An antibody Fv against a BamD-like protein of Sorangium cellulosum

The starting design was an antibody Fv that sat against an outer membrane lipoprotein BamD-like domain-containing protein from Sorangium cellulosum, mainly through its heavy-chain loops.

Target sequence, possibly a single domain: MEARRQGQPRRAIERLDRLLGRYPDSPLAEIARVERLRAIGMLGDKDRTAAEARRYLKDYPRGFGHEEATSASRAGGARP

Starting design: VH: DVQLQESGPGLVKPSQSLSLTCTVTGYSSTDLSLWNWIRQFPGNKLEWMGYIHSLGYTRYNPSLKSRISITRDTSKNQFFLQLNSVTTEDTATYYCAIVTFVGRYWGQGTLVTVSA VL: DIVLTQSPTIMSVSPGEKVTLTCSASSSVRTSYMYWYQQKPGSSPKVWIYSTSNLASGVPARFSGSGSGTSYSLTISSMEAEDAASYFCLQFTSGSSTFGGGTKLELK

The predicted pose of the binder on its target:
């Protein structure tokens, strides 16, 4: 969380992946997924970001990140 | 060790707002966590009221959505409950609780009585 | 929202007898989202069983949990005096939490 805000998105993704791997069904999994999506977005790869956004929307169709993920899912999917 | 302490007025008049503070020690508000308010009515029924998570977003019990506000002050490791337009049916013991990846920690609870 | 129903509200059990507490959900709940809490008078609730079947730290081995879908249970293989308490099931789905109404377990 702090690493993403400090411009270290790859470190944030690594930490979030370890937590999600160890605790995939945690009540914190959704917040970790949103933070991870934001960190991926900071890397600038729109196709990867759109793919992650679509996974979020599938897993959390009424999640608190819905608008953010919907926008991200549209931006990358049109460019193979 | 993680400790939580509820504080605020124990008596509130009908139609006023109930305001409580949870002070947290031994855990950083910048770590991923859910910061919850739960209440327990006379007769022991528990009700999850809502949380604020470490990104600052809130989620509320739909039955309370029009009356509840949960906020936080990360510099003081505190979070707050405001429940508006209270009635005697809001008399309960109010708990704060933190959910982390590895644990769930509860305060001791504080009784709030709503009466004229 | 998912409604959790616990019956009976009060259960009286003799020492050494098997206890089964039930929790029924109004719609399916993932097993990883179902928790049980124990609460004794004057204390806050404590996580007792997490993700349906995992005992929290310090919980005696005589406790177990099981279930899936809409039907969950907490079992005590042999009732001890210290097990007299209120037990609540809890579920969370997408961050929203719901408690069952609780069962007060008493020693006969």
């Amino acid at each position: 969380m702090e690493a993403r805000r400090q411009g270290q998105p790859r470190r944030a993704i690594e930490r979030l992946d370890r937590l999600l791997g160890r605790y995939p069904d945690s009540p914190l999994a959704e917040i970790a997924r949103v933070e991870r999506l934001r960190a991926i977005g900071m890397l600038g790869d729109k196709d990867r970001t759109a793919a992650e956004a679509r996974r979020y929307l599938k897993d959390y169709p009424r999640g608190f990140g819905h608008e953010e993920a919907t926008s991200a899912s549209r931006a990358g999917g049109a460019r193979p | 060790d993680v400790q939580l302490q509820e504080s605020g007025p124990g008596l509130v008049k009908p139609s006023q707002s109930l305001s409580l503070t949870c002070t947290v020690t031994g855990y950083s508000s910048t770590d991923l966590s859910l910061w919850n308010w739960i209440r327990q009515f006379p007769g022991n029924k528990l009700e999850w009221m809502g949380y604020i998570h470490s990104l600052g977003y809130t989620r509320y019990n739909p039955s309370l959505k029009s009356r509840i506000s949960i906020t936080r002050d990360t510099s003081k490791n505190q979070f707050f409950l405001q429940l508006n337009s209270v009635t005697t049916e809001d008399t309960a013991t109010y708990y704060c609780a933190i959910v982390t990846f590895v644990g769930r920690y509860w305060g001791q609870g504080t009784l709030v009585t709503v009466s004229a | 929202d998912i409604v959790l129903t616990q019956s009976p509200t009060i259960m009286s059990v003799s020492p050494g007898e098997k206890v089964t507490l039930t929790c029924s959900a109004s719609s399916s709940v993932r097993t990883s989202y179902m928790y049980w809490y124990q609460q004794k008078p004057g204390s806050s609730p404590k996580v007792w069983i997490y993700s349906t079947s995992n005992l929290a730290s310090g919980v005696p081995a005589r406790f177990s949990g099981s279930g899936s879908g809409t039907s969950y249970s907490l079992t005590i293989s042999s009732m001890e005096a210290e097990d007299a308490a209120s037990y609540f099931c809890l579920q969370f789905t997408s961050g929203s939490s719901t408690f069952g109404g609780g069962t007060k377990l008493e020693l006969k």

Binder residues carry the prefix H: (heavy) or L: (light), target residues carry none, and numbering is sequential along each chain. All structures were computed, and the effects of edits were inferred from those predictions rather than measured.

In CDR-H1, H:Leu32 lay against Met1, Ile31 and Ala32, and H:Leu34 against Pro27 and Leu28. CDR-H2 met Met1, Phe64 and the helical stretch from Glu30 to Arg38. From CDR-H3, H:Phe101 reached Leu19, Tyr23, Ser26 and Leu28, while the light chain touched the loop residues Asp25 and Pro27. Each mutant was made from the best design so far, called the parent.

Proline in place of H:Thr30, glycine in place of H:Ser54 and isoleucine in place of H:Tyr57 made for a worse predicted binder. None of the new residues held a steady contact. Packing between H:Ser54 and Met1 disappeared, as did the tyrosine's contact with Phe64 and its hydrogen bond to Arg38, which an isoleucine side chain cannot form.

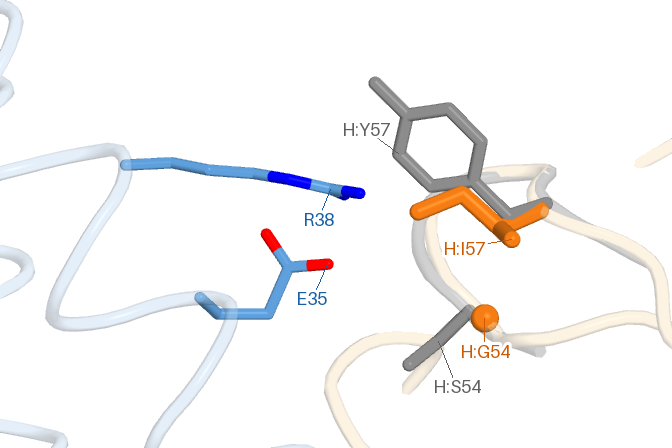
Isoleucine at H:57 and glycine at H:54, overlaid with the parent, near Glu35 and Arg38 (old side chains gray, new orange, target blue). These views use one predicted model apiece and draw its polar contacts as dashes; only those that persist from model to model count as bonds in the text.

With aspartate in place of both H:Thr30 and H:Arg59, and leucine in place of L:Phe92, modelled binding worsened. H:Asp30 came close to the like-charged Glu2, and H:Asp59 forfeited the salt bridge to Glu30, so electrostatics probably contributed. The leucine still touched Pro27.

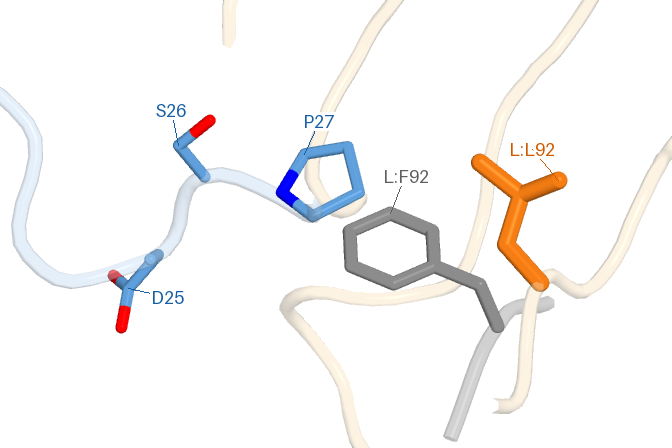
Leucine at L:92 beside Asp25, Ser26 and Pro27.

Computationally, the mutant carrying lysine in place of H:Thr30 and leucine in place of H:Phe101 bound less well than the parent. The lysine only grazed Met1 and Arg5. The leucine kept Leu19, Tyr23 and Leu28 but lost Ser26, suggesting that it filled this largely hydrophobic patch less completely than the ring.

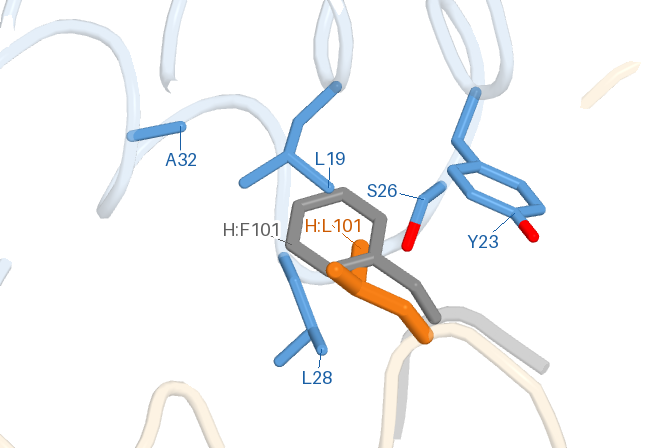
Leucine at H:101 among Leu19, Tyr23, Ser26 and Leu28.

Phenylalanine in place of H:Leu32 and tryptophan in place of H:Tyr57 gave a poorer predicted binder. The phenylalanine extended to Leu16 and Leu19, and the tryptophan added Ile31 and Glu35 but lacked the hydrogen bond to Arg38. The binder shifted, and H:His53 left Ile31 and Phe64. The larger rings may have gained contacts at the expense of the overall fit.

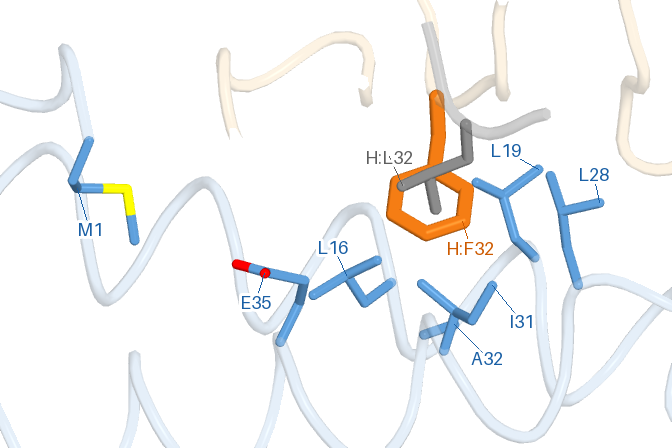
Phenylalanine at H:32 among Leu16, Leu19, Ile31 and Ala32.

With phenylalanine in place of H:Leu55 and leucine in place of both H:Phe101 and L:Phe92, predicted binding declined. H:Phe55 touched Met1 and Glu35 but not Ile31, and L:Leu92 stayed on Pro27. H:Leu101 lost Leu19 and Ser26, again suggesting an underfilled patch.

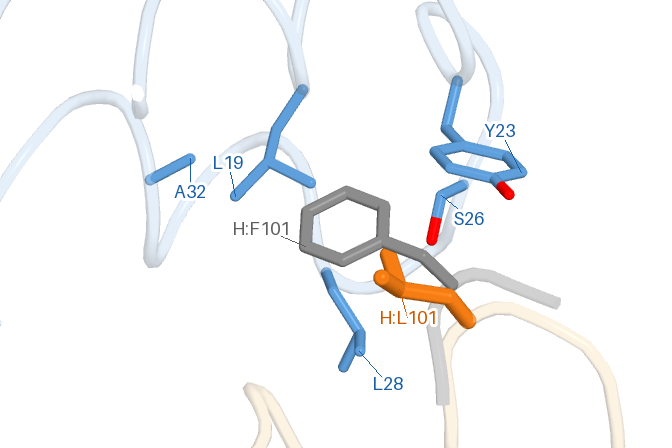
Leucine at H:101 with Leu19, Tyr23, Ser26 and Leu28.

The mutant carrying phenylalanine in place of H:Leu55, threonine in place of H:Val102 and serine in place of H:Gly103 was computed to bind better and became the parent. This time the ring kept the leucine's contacts and added Val34, Arg38 and Phe64. H:Thr102 settled against Tyr23, which valine had only brushed, and the retained H:Phe101 gained Ala32, while H:Ser103 made no lasting contact. Broader packing plausibly explained the gain, though no edit was isolated.

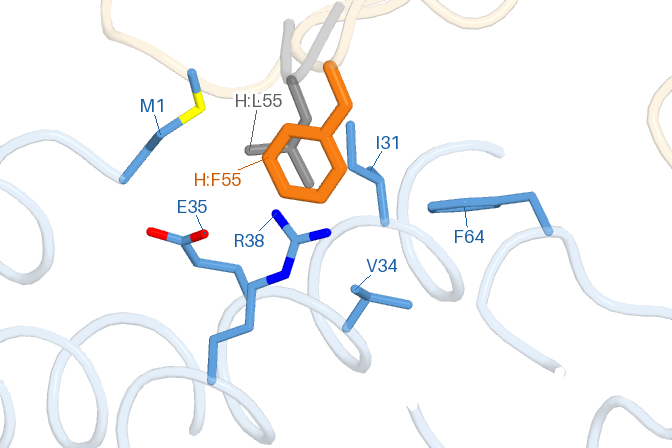
Phenylalanine at H:55 among Ile31, Val34, Glu35, Arg38 and Phe64.

Glutamine in place of H:Phe55, isoleucine in place of H:Phe101 and arginine in place of L:Ser32 made for a far worse predicted binder. The glutamine hydrogen-bonded to Arg4 and the Met1 backbone, the isoleucine's backbone bonded to Ser26, and the arginine formed a salt bridge with Asp25. These polar links apparently could not repay the lost aromatic packing against Ile31, Ala32, Val34 and Phe64.

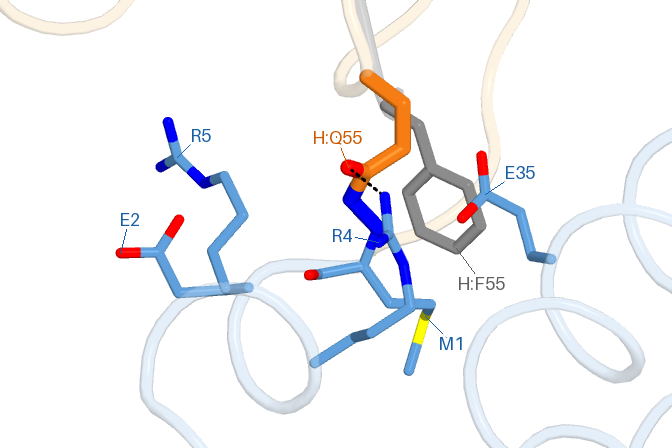
Glutamine at H:55, overlaid with the parent, near Met1, Arg4 and Glu35.

With asparagine in place of H:His53, glutamine in place of H:Arg59 and serine in place of L:Gly95, modelled binding improved, and all three edits were carried forward. The asparagine kept Ile31 but gave up Phe64. Neither of the other positions held the target before or after, the arginine's salt bridge being already absent in the parent. The contacts did not explain the gain.

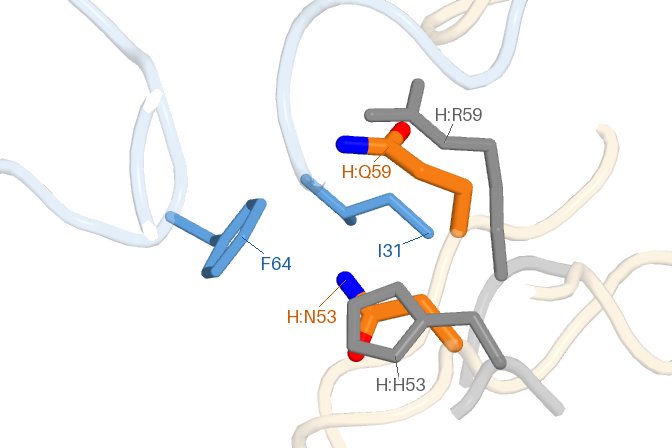
Asparagine at H:53 and glutamine at H:59 with Ile31 and Phe64.

Computationally, the mutant carrying arginine in place of both H:Leu32 and L:Ser32 bound unfavorably compared with the parent. H:Arg32 paired with Glu35 but lost Met1, and L:Arg32 left Asp25 for Tyr23 and the Arg22 backbone. Placing a charge beside the nonpolar Ile31 and Ala32 may have cost more than the salt bridge returned.

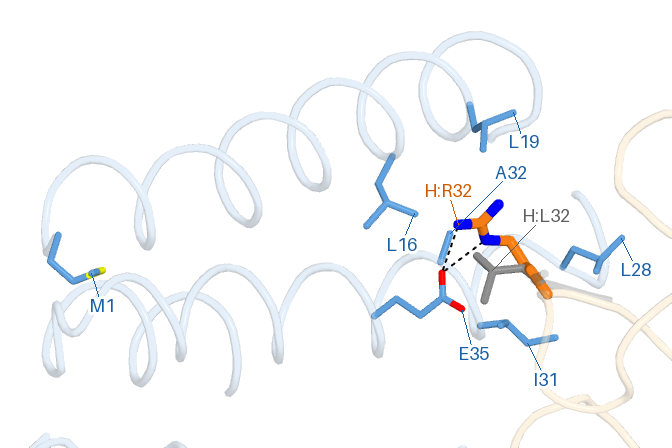
Arginine at H:32 near Ile31, Ala32 and Glu35.

Asparagine in place of H:Ser33, leucine in place of H:Tyr57 and arginine in place of L:Tyr35 yielded a weaker predicted binder. H:33 still skimmed Leu28 and Ile31, H:57 still met Phe64, and L:35 lost only a marginal contact with Pro27. Such small differences left the cause unclear.

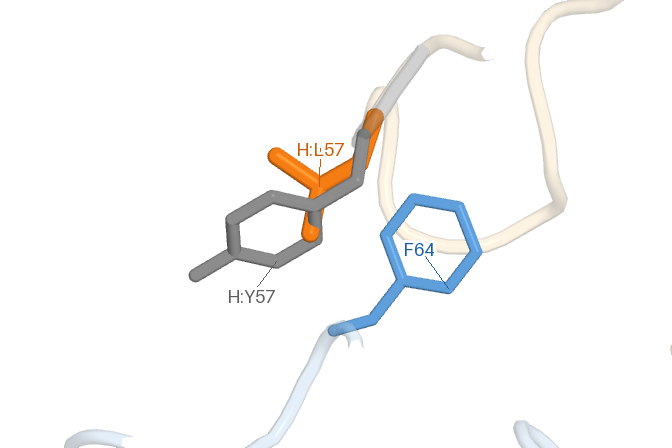
Leucine at H:57 beside Phe64.

With tyrosine in place of H:Phe101, arginine in place of H:Thr102 and glutamate in place of L:Arg30, predicted binding fell sharply. The binder moved, both CDR-H3 positions left Tyr23, and the tyrosine lay on Pro27, Leu28 and Ile31. L:30 exchanged its salt bridge to Asp25 for one to Arg62. Either the added hydroxyl or the altered charges could have displaced the loops.

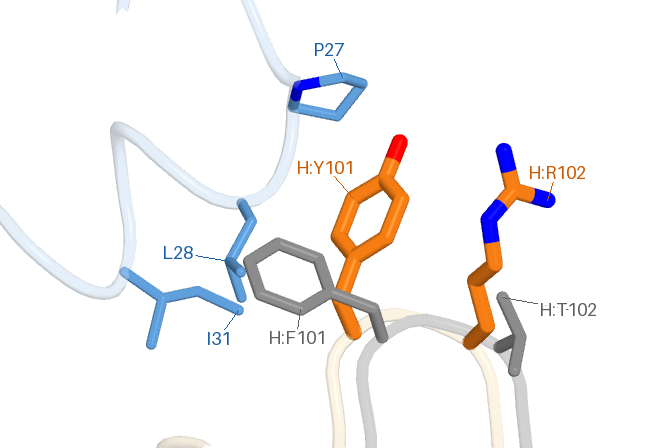
Tyrosine at H:101 and arginine at H:102, overlaid with the parent, with Pro27, Leu28 and Ile31.

The mutant carrying serine in place of H:Leu34 and histidine in place of H:Tyr57 was computed to bind far less well than the parent. Histidine preserved the contact with Phe64, but the small, polar serine lost Pro27 and scarcely reached Leu28. Loss of hydrophobic cover there seemed the likelier cause.

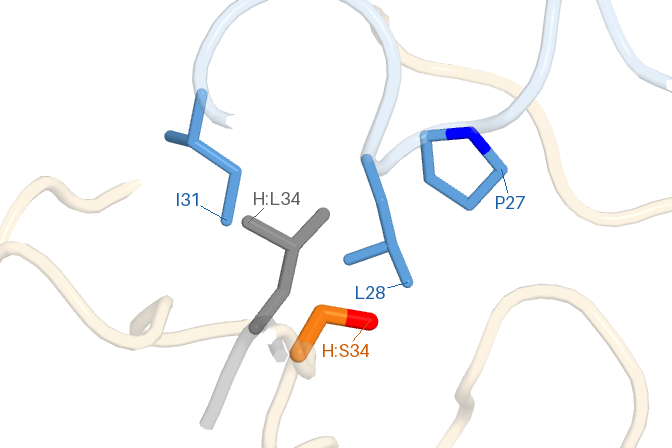
Serine at H:34 with Pro27, Leu28 and Ile31.

Arginine in place of H:Phe55, proline in place of H:Phe101 and lysine in place of L:Ser32 made for a much worse predicted binder. No reliable placement emerged, so new contacts could not be assigned. The edits removed both broadly packed rings and a hydroxyl partner for Asp25, perhaps leaving too little to anchor the Fv.

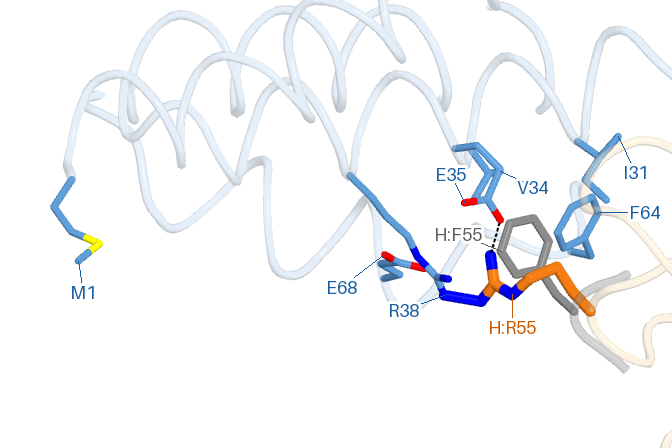
Arginine at H:55 with Ile31, Val34, Glu35, Arg38 and Phe64.

With leucine in place of H:Tyr57 and valine in place of H:Thr100, modelled binding worsened greatly. The contacts offered no explanation, since H:57 still lay on Phe64 and H:100 remained at the fringe of Leu28. The threonine hydroxyl might have helped shape CDR-H3, but that edit was not tested alone.

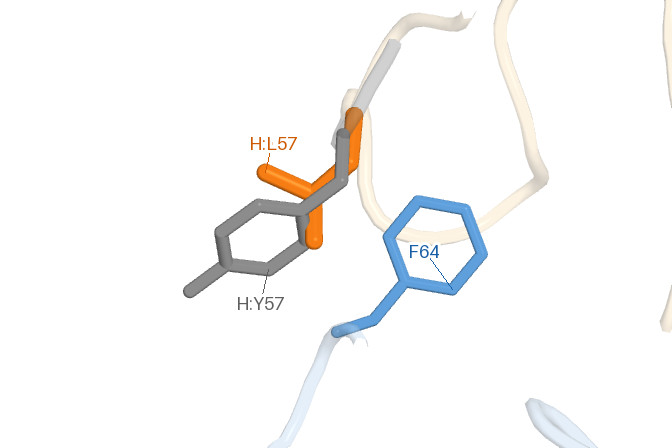
Leucine at H:57 with Phe64.

Computationally, the mutant carrying lysine in place of H:Leu32 and arginine in place of H:Tyr57 bound much more poorly than the parent. The arginine gained a salt bridge to Glu30, while the lysine traded Met1 and Ala32 for Leu16. The Fv shifted, parting H:Phe55 from Glu35, H:Thr102 from Tyr23 and L:Ser32 from Asp25. A positive charge at H:32 again appeared ill suited to its nonpolar surroundings.

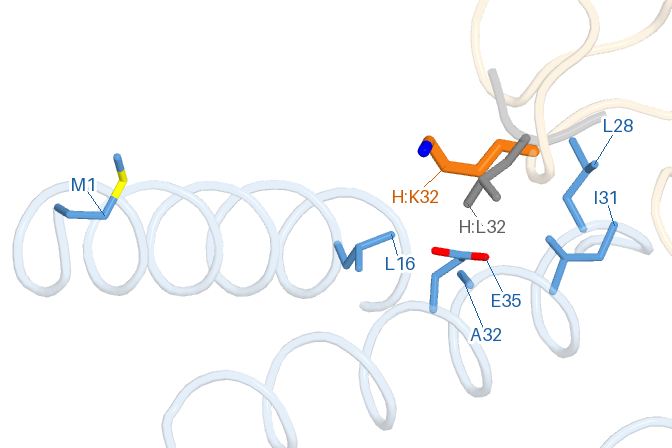
Lysine at H:32 with Leu16, Ile31 and Ala32.

Isoleucine in place of H:Thr102, histidine in place of L:Tyr33 and glycine in place of L:Tyr35 produced a worse predicted binder. The isoleucine kept Tyr23, the histidine replaced packing against Asp25 with a hydrogen bond to its backbone, and the glycine lost a faint contact with Pro27. Removing the tyrosines may have deprived neighboring loops of support.

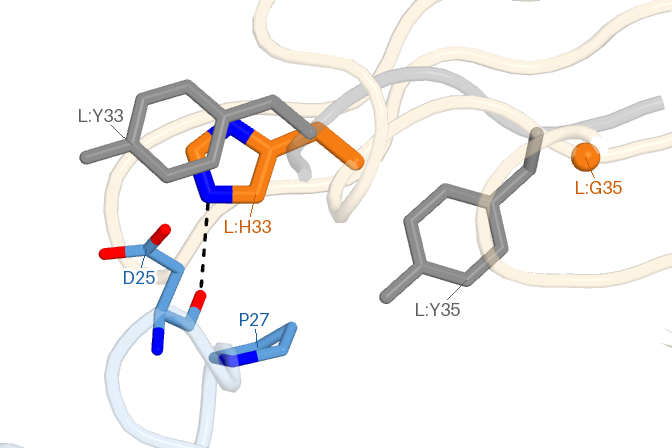
Histidine at L:33 and glycine at L:35 with Asp25 and Pro27.

With glutamine in place of L:Tyr35 and arginine in place of L:Ser94, predicted binding held about level, and the parent was retained. The glutamine made no steady contact. The arginine kept Pro27 and added Tyr60 and a salt bridge to Glu30, gains perhaps offset by desolvation or by the missing tyrosine.

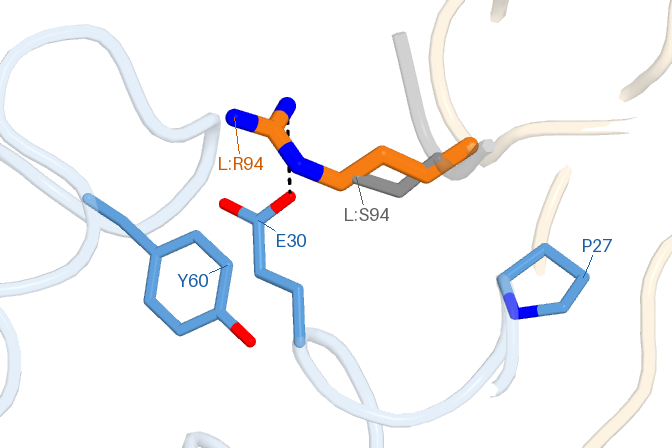
Arginine at L:94 with Pro27, Glu30 and Tyr60.

The mutant carrying serine in place of H:Tyr57 and leucine in place of L:Phe92 was computed to bind better than the parent, and both edits were kept. The serine gave up Phe64 and hydrogen-bonded to Glu35 and Arg38, as suits a hydroxyl that can both donate and accept. The leucine stayed on Pro27, while nearby L:Ser94 gained hydrogen bonds to the backbone of Pro27 and Glu30. Smaller side chains may have allowed a closer fit, although neither edit could be credited alone.

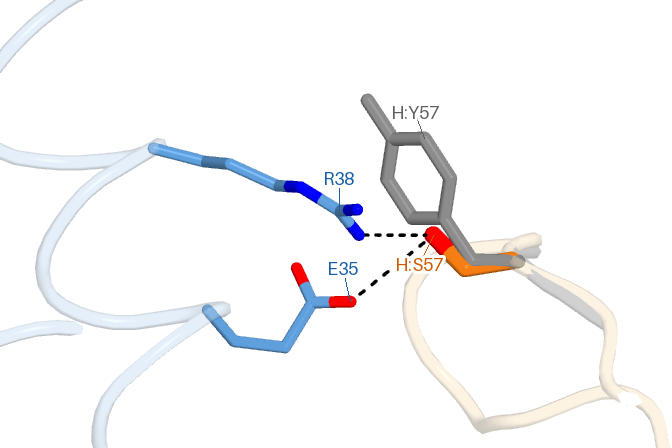
Serine at H:57, overlaid with the parent, beside Glu35 and Arg38.

This mutant was the best overall, with a confidently modelled interface and far better predicted binding than the start. It carried H:Asn53, H:Phe55, H:Ser57, H:Gln59, H:Thr102, H:Ser103, L:Leu92 and L:Ser95.

Final design: VH: DVQLQESGPGLVKPSQSLSLTCTVTGYSSTDLSLWNWIRQFPGNKLEWMGYINSFGSTQYNPSLKSRISITRDTSKNQFFLQLNSVTTEDTATYYCAIVTFTSRYWGQGTLVTVSA VL: DIVLTQSPTIMSVSPGEKVTLTCSASSSVRTSYMYWYQQKPGSSPKVWIYSTSNLASGVPARFSGSGSGTSYSLTISSMEAEDAASYFCLQLTSSSSTFGGGTKLELK

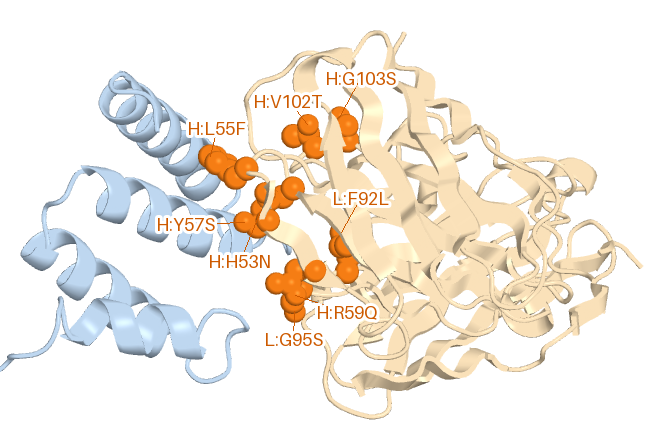
The final complex, with the target pale blue, the binder pale orange and side chains differing from the start as orange spheres.

Because edits came in groups, the preferences of individual positions remained inferences. The predictions favored a hydrophobic center: phenylalanine at H:101 against Leu19, Tyr23 and Leu28, leucine at H:32 against Ile31 and Ala32, and leucine at H:34 against Leu28. With H:Phe101 present, they also favored phenylalanine at H:55, which finally lay on Ala12, Leu16 and Glu35.

Around that center they favored small, neutral polar residues: H:Asn53 bonding to Glu35, H:Ser57 to Glu35 and Arg38, and L:Ser32 and L:Ser94 to the target backbone, with H:Thr102 resting on Tyr23. The changes to avoid, by these predictions, were replacing H:Phe101, putting positive charge or extra bulk at H:32, and making H:34 or H:55 polar, even where new salt bridges or hydrogen bonds came in exchange.